The target is the bacterial putative ribosomal protein YlxQ.

Target sequence: MGQSKALSLIGLATKAGKTASGEFCTEKEVKSGKASLVIIADDASDNTKKKFKNMCDFYHVPICFYRDKDTLGHAMGKQFRASLAILDQGFAKGIKESMDAEDNTVA

Starting nanobody (VHH), numbered sequentially like the target: EVQLVESGGGLVQPGGSLRLSCAASRFTFRRYNMYWVRQAPGKGLEWVSEIGNLGDETKYPDSVKGRFTISRDNAKNTLYLQMNSLRPEDTAVYYCAANRFFVSTFQILEAIRYRGQGTLVTVSS

Predicted starting complex, target first:
Amino acid sequence: MGQSKALSLIGLATKAGKTASGEFCTEKEVKSGKASLVIIADDASDNTKKKFKNMCDFYHVPICFYRDKDTLGHAMGKQFRASLAILDQGFAKGIKESMDAEDNTVA
Amino acid sequence: EVQLVESGGGLVQPGGSLRLSCAASRFTFRRYNMYWVRQAPGKGLEWVSEIGNLGDETKYPDSVKGRFTISRDNAKNTLYLQMNSLRPEDTAVYYCAANRFFVSTFQILEAIRYRGQGTLVTVSS
Repeated sequence: MGQSKALSLIGLATKAGKTASGEFCTEKEVKSGKASLVIIADDASDNTKKKFKNMCDFYHVPICFYRDKDTLGHAMGKQFRASLAILDQGFAKGIKESMDAEDNTVA
Repeated sequence: EVQLVESGGGLVQPGGSLRLSCAASRFTFRRYNMYWVRQAPGKGLEWVSEIGNLGDETKYPDSVKGRFTISRDNAKNTLYLQMNSLRPEDTAVYYCAANRFFVSTFQILEAIRYRGQGTLVTVSS
């Protein structure tokens, strides 16, 4: 399985107790200042996307859209997850770098 | 490697209008938030516009709000800036910029990952 490094790091962060997921828990960690990165599934509802974009803007937390609910849930050893927060700056940095590398097209 | 190429700059009189374009290639444009930033002679960079990756959320500083409009066409991988009611203080090199992650306005300049070579806009009588 040619696994994404970003998905692997999400899984490792989860094993280390450094993630929260689901709308309520993700929102809690953003508002408390513990979230270093928020990841929203591409197939999350428009309402969910707008909610977290506005919240992360207000609380100064980086946010991105990535993969789908099934893929994010599976990476965390869970069922569907529309939203999650990375609670550690080191994991967040590695995940962000890996996502950016995935989206760069090398001709 | 990411490629951003700005165009549309030039000389315009105060009160005039210009439309800048930025052609993007070699990355998944629709996944990136896009920005216009500018640098006036002898000054640092200033953020002047932001648009979300889907084109549905735009932001402007007070200095240009109501006069500048950012837009994007994800089918053509192109970013635009419509500049109206131009003033001499808008004179600057304008850069197209990209970041994979949406960040607060206070963090935009530090968060920019990719930037083009710029296009010069001169507003003078």

Every structure and binding effect described here is computed, not measured.

## Mutant 1

Arg31Thr and Arg113His remove two binder arginines. Arg31 (CDR1) forms a salt bridge with target Asp42 and rests against Asp103, while Arg113 (CDR3) pairs with target Asp100. Against the running best, here the starting design, the substitutions are predicted to give a poorer binder. No reliable pose emerges. Losing positive charge beside these aspartates is a likely cause, though the two changes cannot be separated.

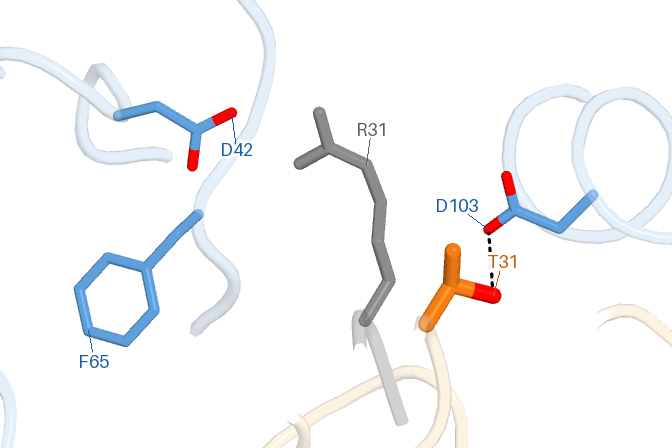
Arg31Thr near target Asp42, Phe65 and Asp103, with the old side chain gray, the new one orange and target residues blue. Here and below, any dashes link polar atoms that lie close in one sampled model; the text goes by what most predictions agree on, which may be fewer bonds.

## Mutant 2

Phe106Asn and Tyr114Phe alter CDR3, where Phe106 lies against target His60 and Tyr114 hydrogen-bonds to target Asp100 and Asn104. Predicted target engagement is comparable to that of the running best, which is retained. Asn106 only grazes target His60, Phe114 only grazes target Asn104, and binder Val103 loses contact with target Pro62. Neither the ring at 106 nor the hydroxyl at 114 seems essential.

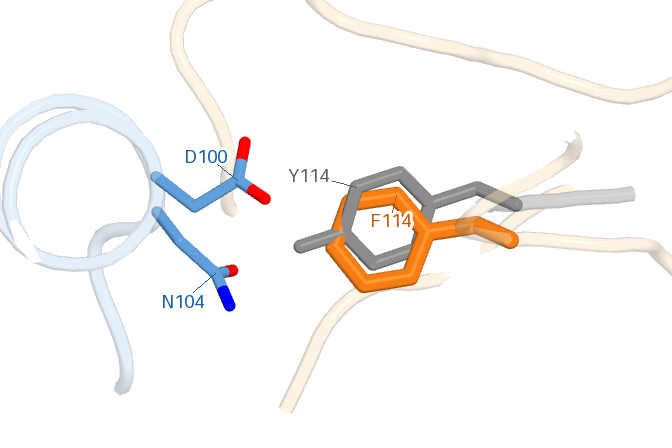
Tyr114Phe near target Asp100 and Asn104.

## Mutant 3

Arg100Asn and Phe101Leu change adjacent CDR3 residues. Binder Arg100 bonds to the target's Phe65 backbone and Asp103 carboxylate, and Phe101 nestles among target Leu37, Cys64, Lys96 and Met99. As modeled, the pair appears to impair binding. The new contacts are uncertain, but asparagine lacks arginine's reach and charge, and leucine may fill the largely nonpolar site less fully.

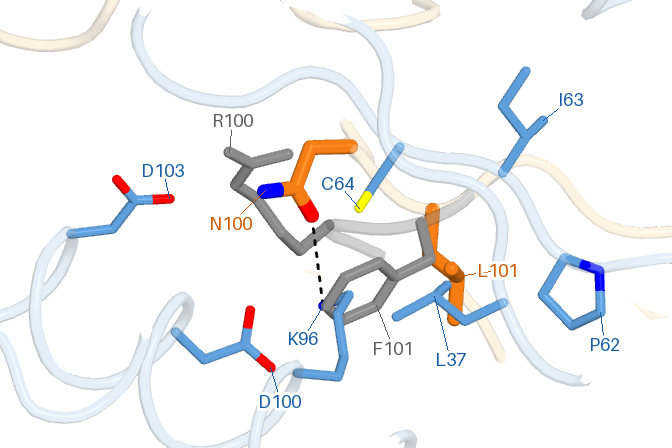
Arg100Asn and Phe101Leu near target Leu37, Cys64, Lys96 and Asp103.

## Mutant 4

Tyr32Gly removes a CDR1 side chain that hydrogen-bonds to target Asp100 and leans on Asp103, while Asn53Gln lengthens a CDR2 residue with no consistent target contact. The result is predicted to be a much poorer binder than the running best. It cannot be placed confidently on the target. Glycine may loosen CDR1, or glutamine may fit poorly in CDR2.

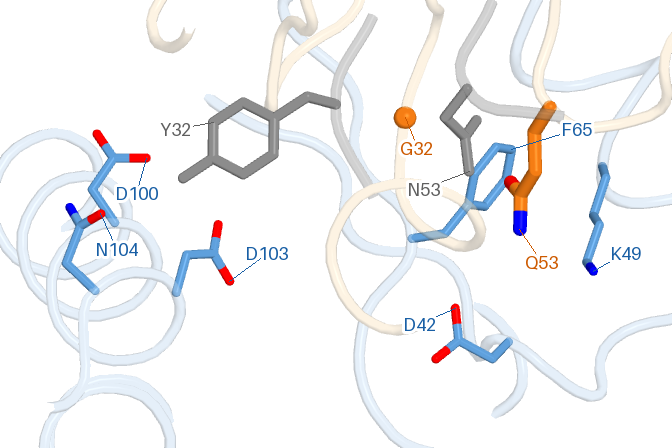
Tyr32Gly and Asn53Gln near target Lys49, Phe65, Asp100 and Asp103.

## Mutant 5

Phe102Trp enlarges a CDR3 residue that meets target Ile63 through both packing and a main-chain hydrogen bond. Gln107Ser shortens one that only brushes target His60. Computed engagement is reduced relative to the running best. With no dependable pose, crowding by the larger indole ring is only a possibility.

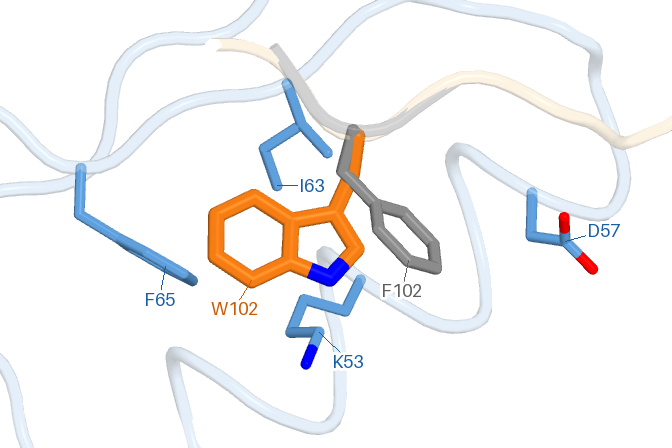
Phe102Trp near target Lys53, Asp57, Ile63 and Phe65.

## Mutant 6

Glu57Gln and Arg113Asn neutralize the binder's side of two salt bridges, from Glu57 (CDR2) to target Lys53 and from Arg113 to target Asp100. In the model, these substitutions appear to weaken binding. The pose is unresolved, but amides cannot reproduce either charge pairing, which plausibly explains the decline.

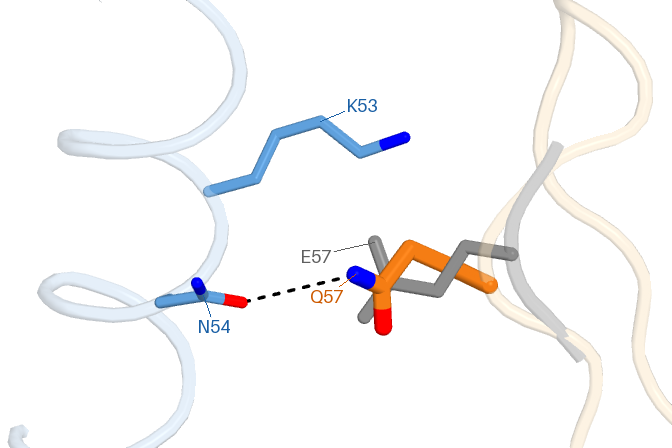
Glu57Gln near target Lys53 and Asn54.

## Mutant 7

Asp56Glu and Glu57Tyr alter CDR2 beside target Lys53, which Asp56 skims and Glu57 holds in a salt bridge. Against the running best, still the starting design, a poorer binder is predicted. Its contacts cannot be assigned reliably. As in mutant 6, the charge at binder position 57 is gone, suggesting that it contributes, although neither mutant isolates it.

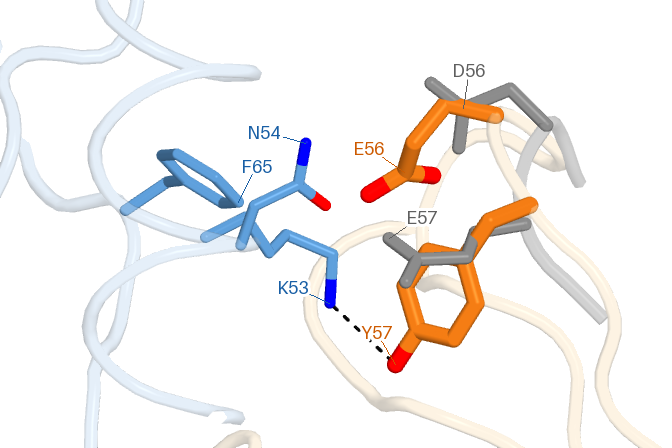
Asp56Glu and Glu57Tyr near target Lys53, Asn54 and Phe65.

## Mutant 8

Thr28Ile replaces a CDR1 residue that hydrogen-bonds to the backbone of target Asp103 through both its main chain and its hydroxyl. Gly55Asp adds an acid at a CDR2 position with no stable contact. Predicted engagement is greatly improved, and this mutant becomes the running best.

Ile28 keeps the main-chain bond and packs against target Asp103, while Asp55 lightly touches target Lys53. Binder Val2 now meets target Asn104, and binder Leu54 meets target Lys49 and Phe65. Added packing and a negative charge near the lysines may both help.

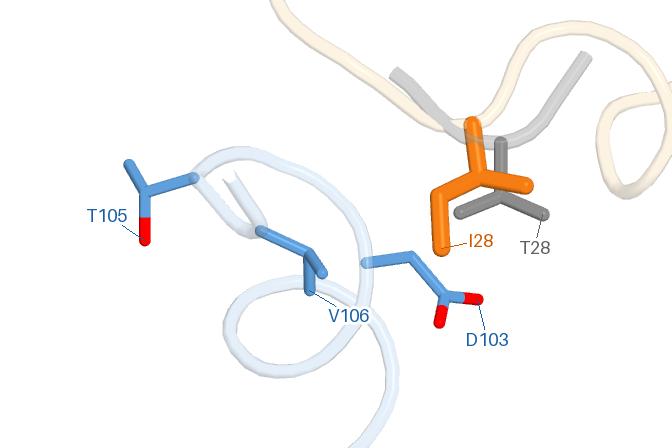
Thr28Ile near target Asp103, Thr105 and Val106.

## Mutant 9

Leu54Tyr changes the CDR2 residue lying on target Lys49 and Phe65, and Phe106Ser removes the CDR3 ring beside target His60. The modeled pair appears to enhance binding, and both substitutions are carried forward. Tyr54 preserves the packing and adds a hydrogen bond to the backbone of target Asp46. Ser106 scarcely reaches target His60, and binder Val2 leaves target Asn104. The tyrosine's added bond is a plausible source of the gain, but is not tested alone.

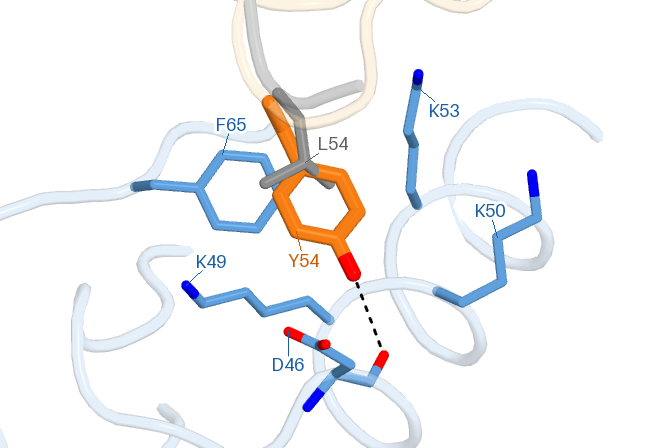
Leu54Tyr near target Asp46, Lys49 and Phe65.

## Mutant 10

Phe102Gln and Val103Ala alter CDR3, where Phe102 now rests on target Lys53 and Ile63, and Val103 on target Pro62. They are predicted to leave a much poorer binder than the running best. Gln102 keeps the same partners and main-chain bond, whereas Ala103 loses the proline and only grazes target Asp57, to which binder Thr105 gains a backbone hydrogen bond. Reduced hydrophobic surface across the two positions is the likely cost.

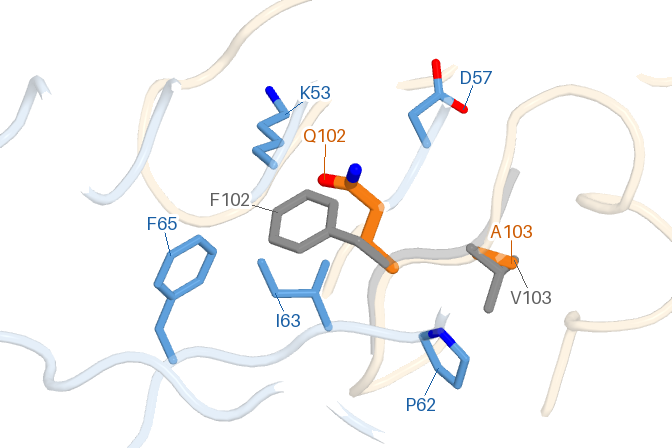
Phe102Gln and Val103Ala near target Lys53, Asp57, Pro62 and Ile63.

## Mutant 11

Ile28Thr restores threonine where isoleucine contacts target Asp103 and Val106, and Phe102Trp enlarges the ring against target Lys53 and Ile63. Engagement is predicted to fall relative to the running best. Thr28 regains its hydroxyl bond but loses target Val106, while Trp102 keeps the existing contacts. Binder Arg31 and Phe101 also pick up target Asp42 and Leu37, respectively. These contacts explain little, though less nonpolar packing at 28 or an awkward indole fit could contribute.

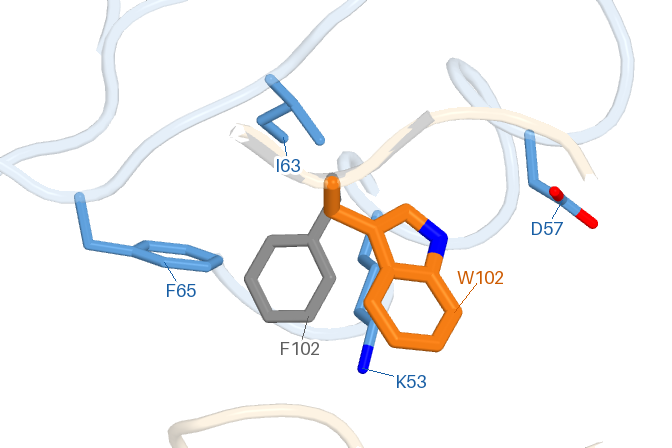
Phe102Trp near target Lys53, Asp57, Ile63 and Phe65.

## Mutant 12

Ile28Lys and Ser104Lys introduce long, charged side chains. Binder Ile28 touches target Asp103 and Val106, and Ser104 (CDR3) hydrogen-bonds to target His60. As modeled, the substitutions appear to impair binding severely. Lys28 retains target Asp103 but not Val106, and Lys104 touches the histidine without bonding to it. Binder Arg31 shifts its salt bridge from target Asp103 to Asp42, Tyr32 loses its bond to the target Asp100 backbone, and Val103 leaves target Pro62. The lysines may disturb how both loops sit.

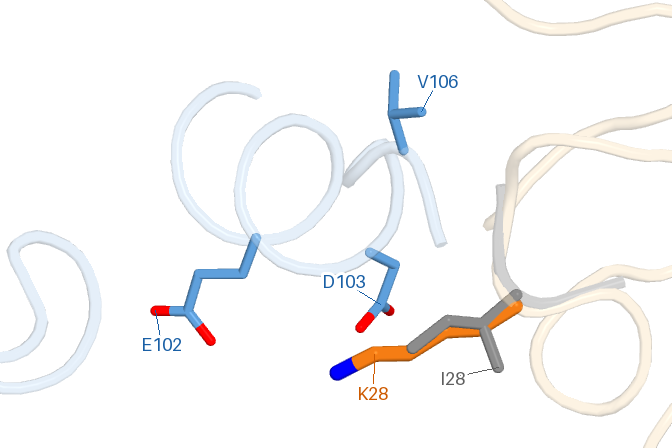
Ile28Lys near target Glu102, Asp103 and Val106.

## Mutant 13

Phe27Ala and Tyr32Leu remove two CDR1 rings, the first lying against target Asn104 and the second engaging target Asp100 and Asp103. Predicted binding is essentially unchanged, and the running best stays. Neither new residue contacts the target consistently, binder Ile28 loses its main-chain bond, and binder Tyr114 disengages from target Asp100. Why these losses cost so little is unclear, but the result suggests that missing Tyr32 contacts alone do not explain mutant 4.

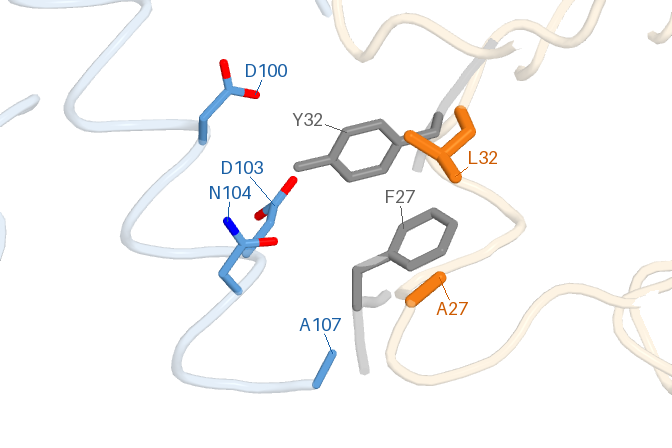
Phe27Ala and Tyr32Leu near target Asp100, Asp103 and Asn104.

## Mutant 14

Ile28Thr and Val103Thr put hydroxyls at two aliphatic binder positions, one touching target Asp103 and Val106 and the other target Pro62. Computed engagement is sharply reduced relative to the running best. Thr28 holds target Asp103 but loses Val106, Thr103 trades the proline for a glancing contact with target Asp57, and binder Arg31 gains a salt bridge to target Asp42. One or both sites probably prefer a nonpolar side chain.

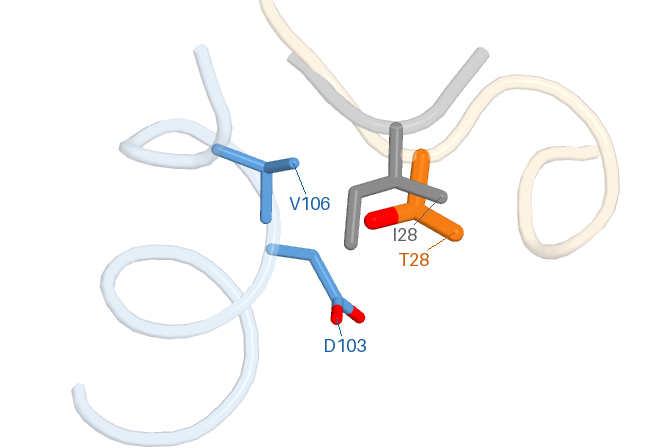
Ile28Thr near target Asp103 and Val106.

## Mutant 15

Tyr54Ile and Ser104Leu remove two binder hydroxyls. Tyr54 bonds to the target's Asp46 backbone while covering its Lys49 and Phe65, and Ser104 bonds to target His60. In the model, the pair appears to weaken binding greatly. No trustworthy pose is obtained. Neither new side chain can hydrogen-bond, and leucine, like lysine earlier, may be too bulky at 104.

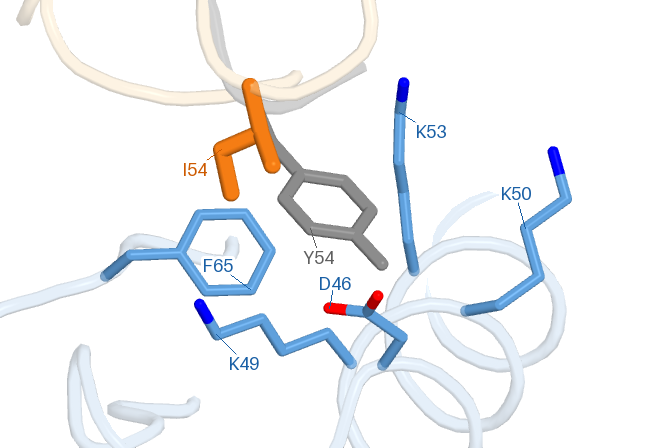
Tyr54Ile, laid onto the earlier design's pose, near target Asp46, Lys49 and Phe65.

## Mutant 16

Lys59His replaces the CDR2 salt-bridge partner of target Asp57, and Tyr114Trp replaces the CDR3 residue bonded to target Asp100 and Asn104. Against the running best, a far poorer binder is predicted. His59 makes no lasting contact, Trp114 merely rests on target Asn104, and binder Tyr32 loses its bond to the target Asp100 backbone. Since mutant 2 tolerates losing the hydroxyl at 114, the broken salt bridge or tryptophan's bulk is the likelier cause.

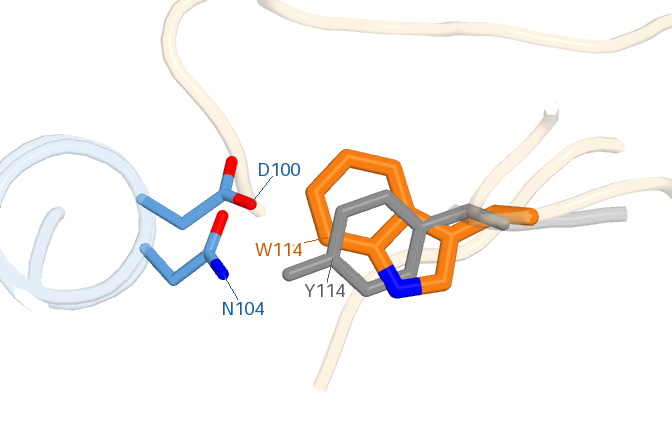
Tyr114Trp near target Asp100 and Asn104.

## Mutant 17

Gly52Asp adds an acid at a CDR2 position without a regular target contact, and Phe102Tyr adds a hydroxyl to the ring on target Lys53 and Ile63. Predicted engagement improves, making this the running best. Asp52 forms a salt bridge with target Lys53, while binder Asp55 gives up that lysine and pairs with target Lys50. Tyr102 keeps its contacts and also reaches target Asp57. Binder Arg26 gains a main-chain bond with target Thr105, and Tyr54 bonds to the target Asp46 side chain. Fuller charge pairing and broader ring contact may each contribute.

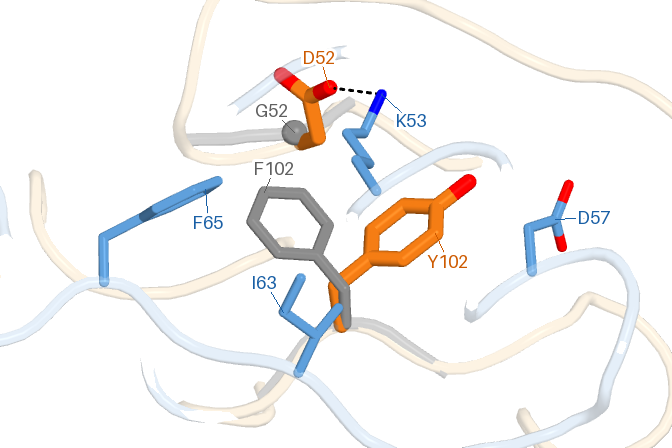
Gly52Asp and Phe102Tyr near target Lys53, Asp57, Ile63 and Phe65.

## Overall best and target preferences

Mutant 17 ranks highest and is predicted to bind far better than the starting design. It carries Thr28Ile, Gly52Asp, Leu54Tyr, Gly55Asp, Phe102Tyr and Phe106Ser.

Its sequence: EVQLVESGGGLVQPGGSLRLSCAASRFIFRRYNMYWVRQAPGKGLEWVSEIDNYDDETKYPDSVKGRFTISRDNAKNTLYLQMNSLRPEDTAVYYCAANRFYVSTSQILEAIRYRGQGTLVTVSS

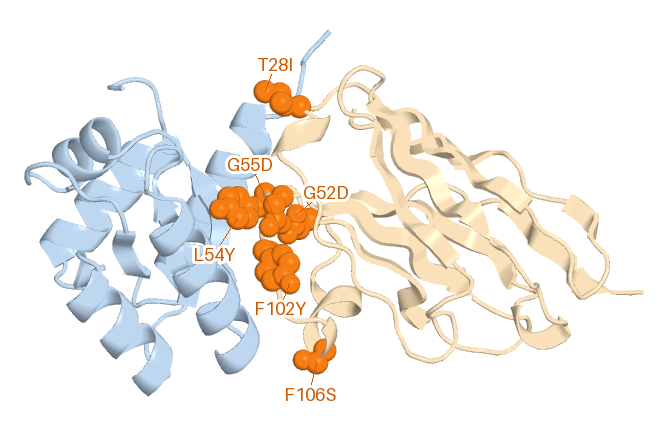
The whole final complex, with the target pale blue, the binder pale orange and side chains that differ from the start as orange spheres.

Because all substitutions come in pairs, preferences at single positions are inferences. In CDR3, the predictions favor Phe101, tyrosine or phenylalanine at 102, and nonpolar Val103 along target Pro62 to Cys64, with small, polar Ser104 beside target His60. In CDR2, they favor acids at 52, 55 and 57 facing target Lys50 and Lys53, Tyr54 across target Asp46, Lys49 and Phe65, and Lys59 opposite target Asp57. The target's Asp100 and Asp103 are best met by binder arginines at 31, 100 and 113, with Ile28 packing alongside.

Binder positions 27 and 106 appear tolerant, as do leucine at 32 and phenylalanine at 114. The predictions disfavor neutralizing the salt bridges, polar residues at 28 or 103, smaller side chains at 101 to 103, bulk at 104, tryptophan at 102 or 114, and glycine at 32 combined with glutamine at 53.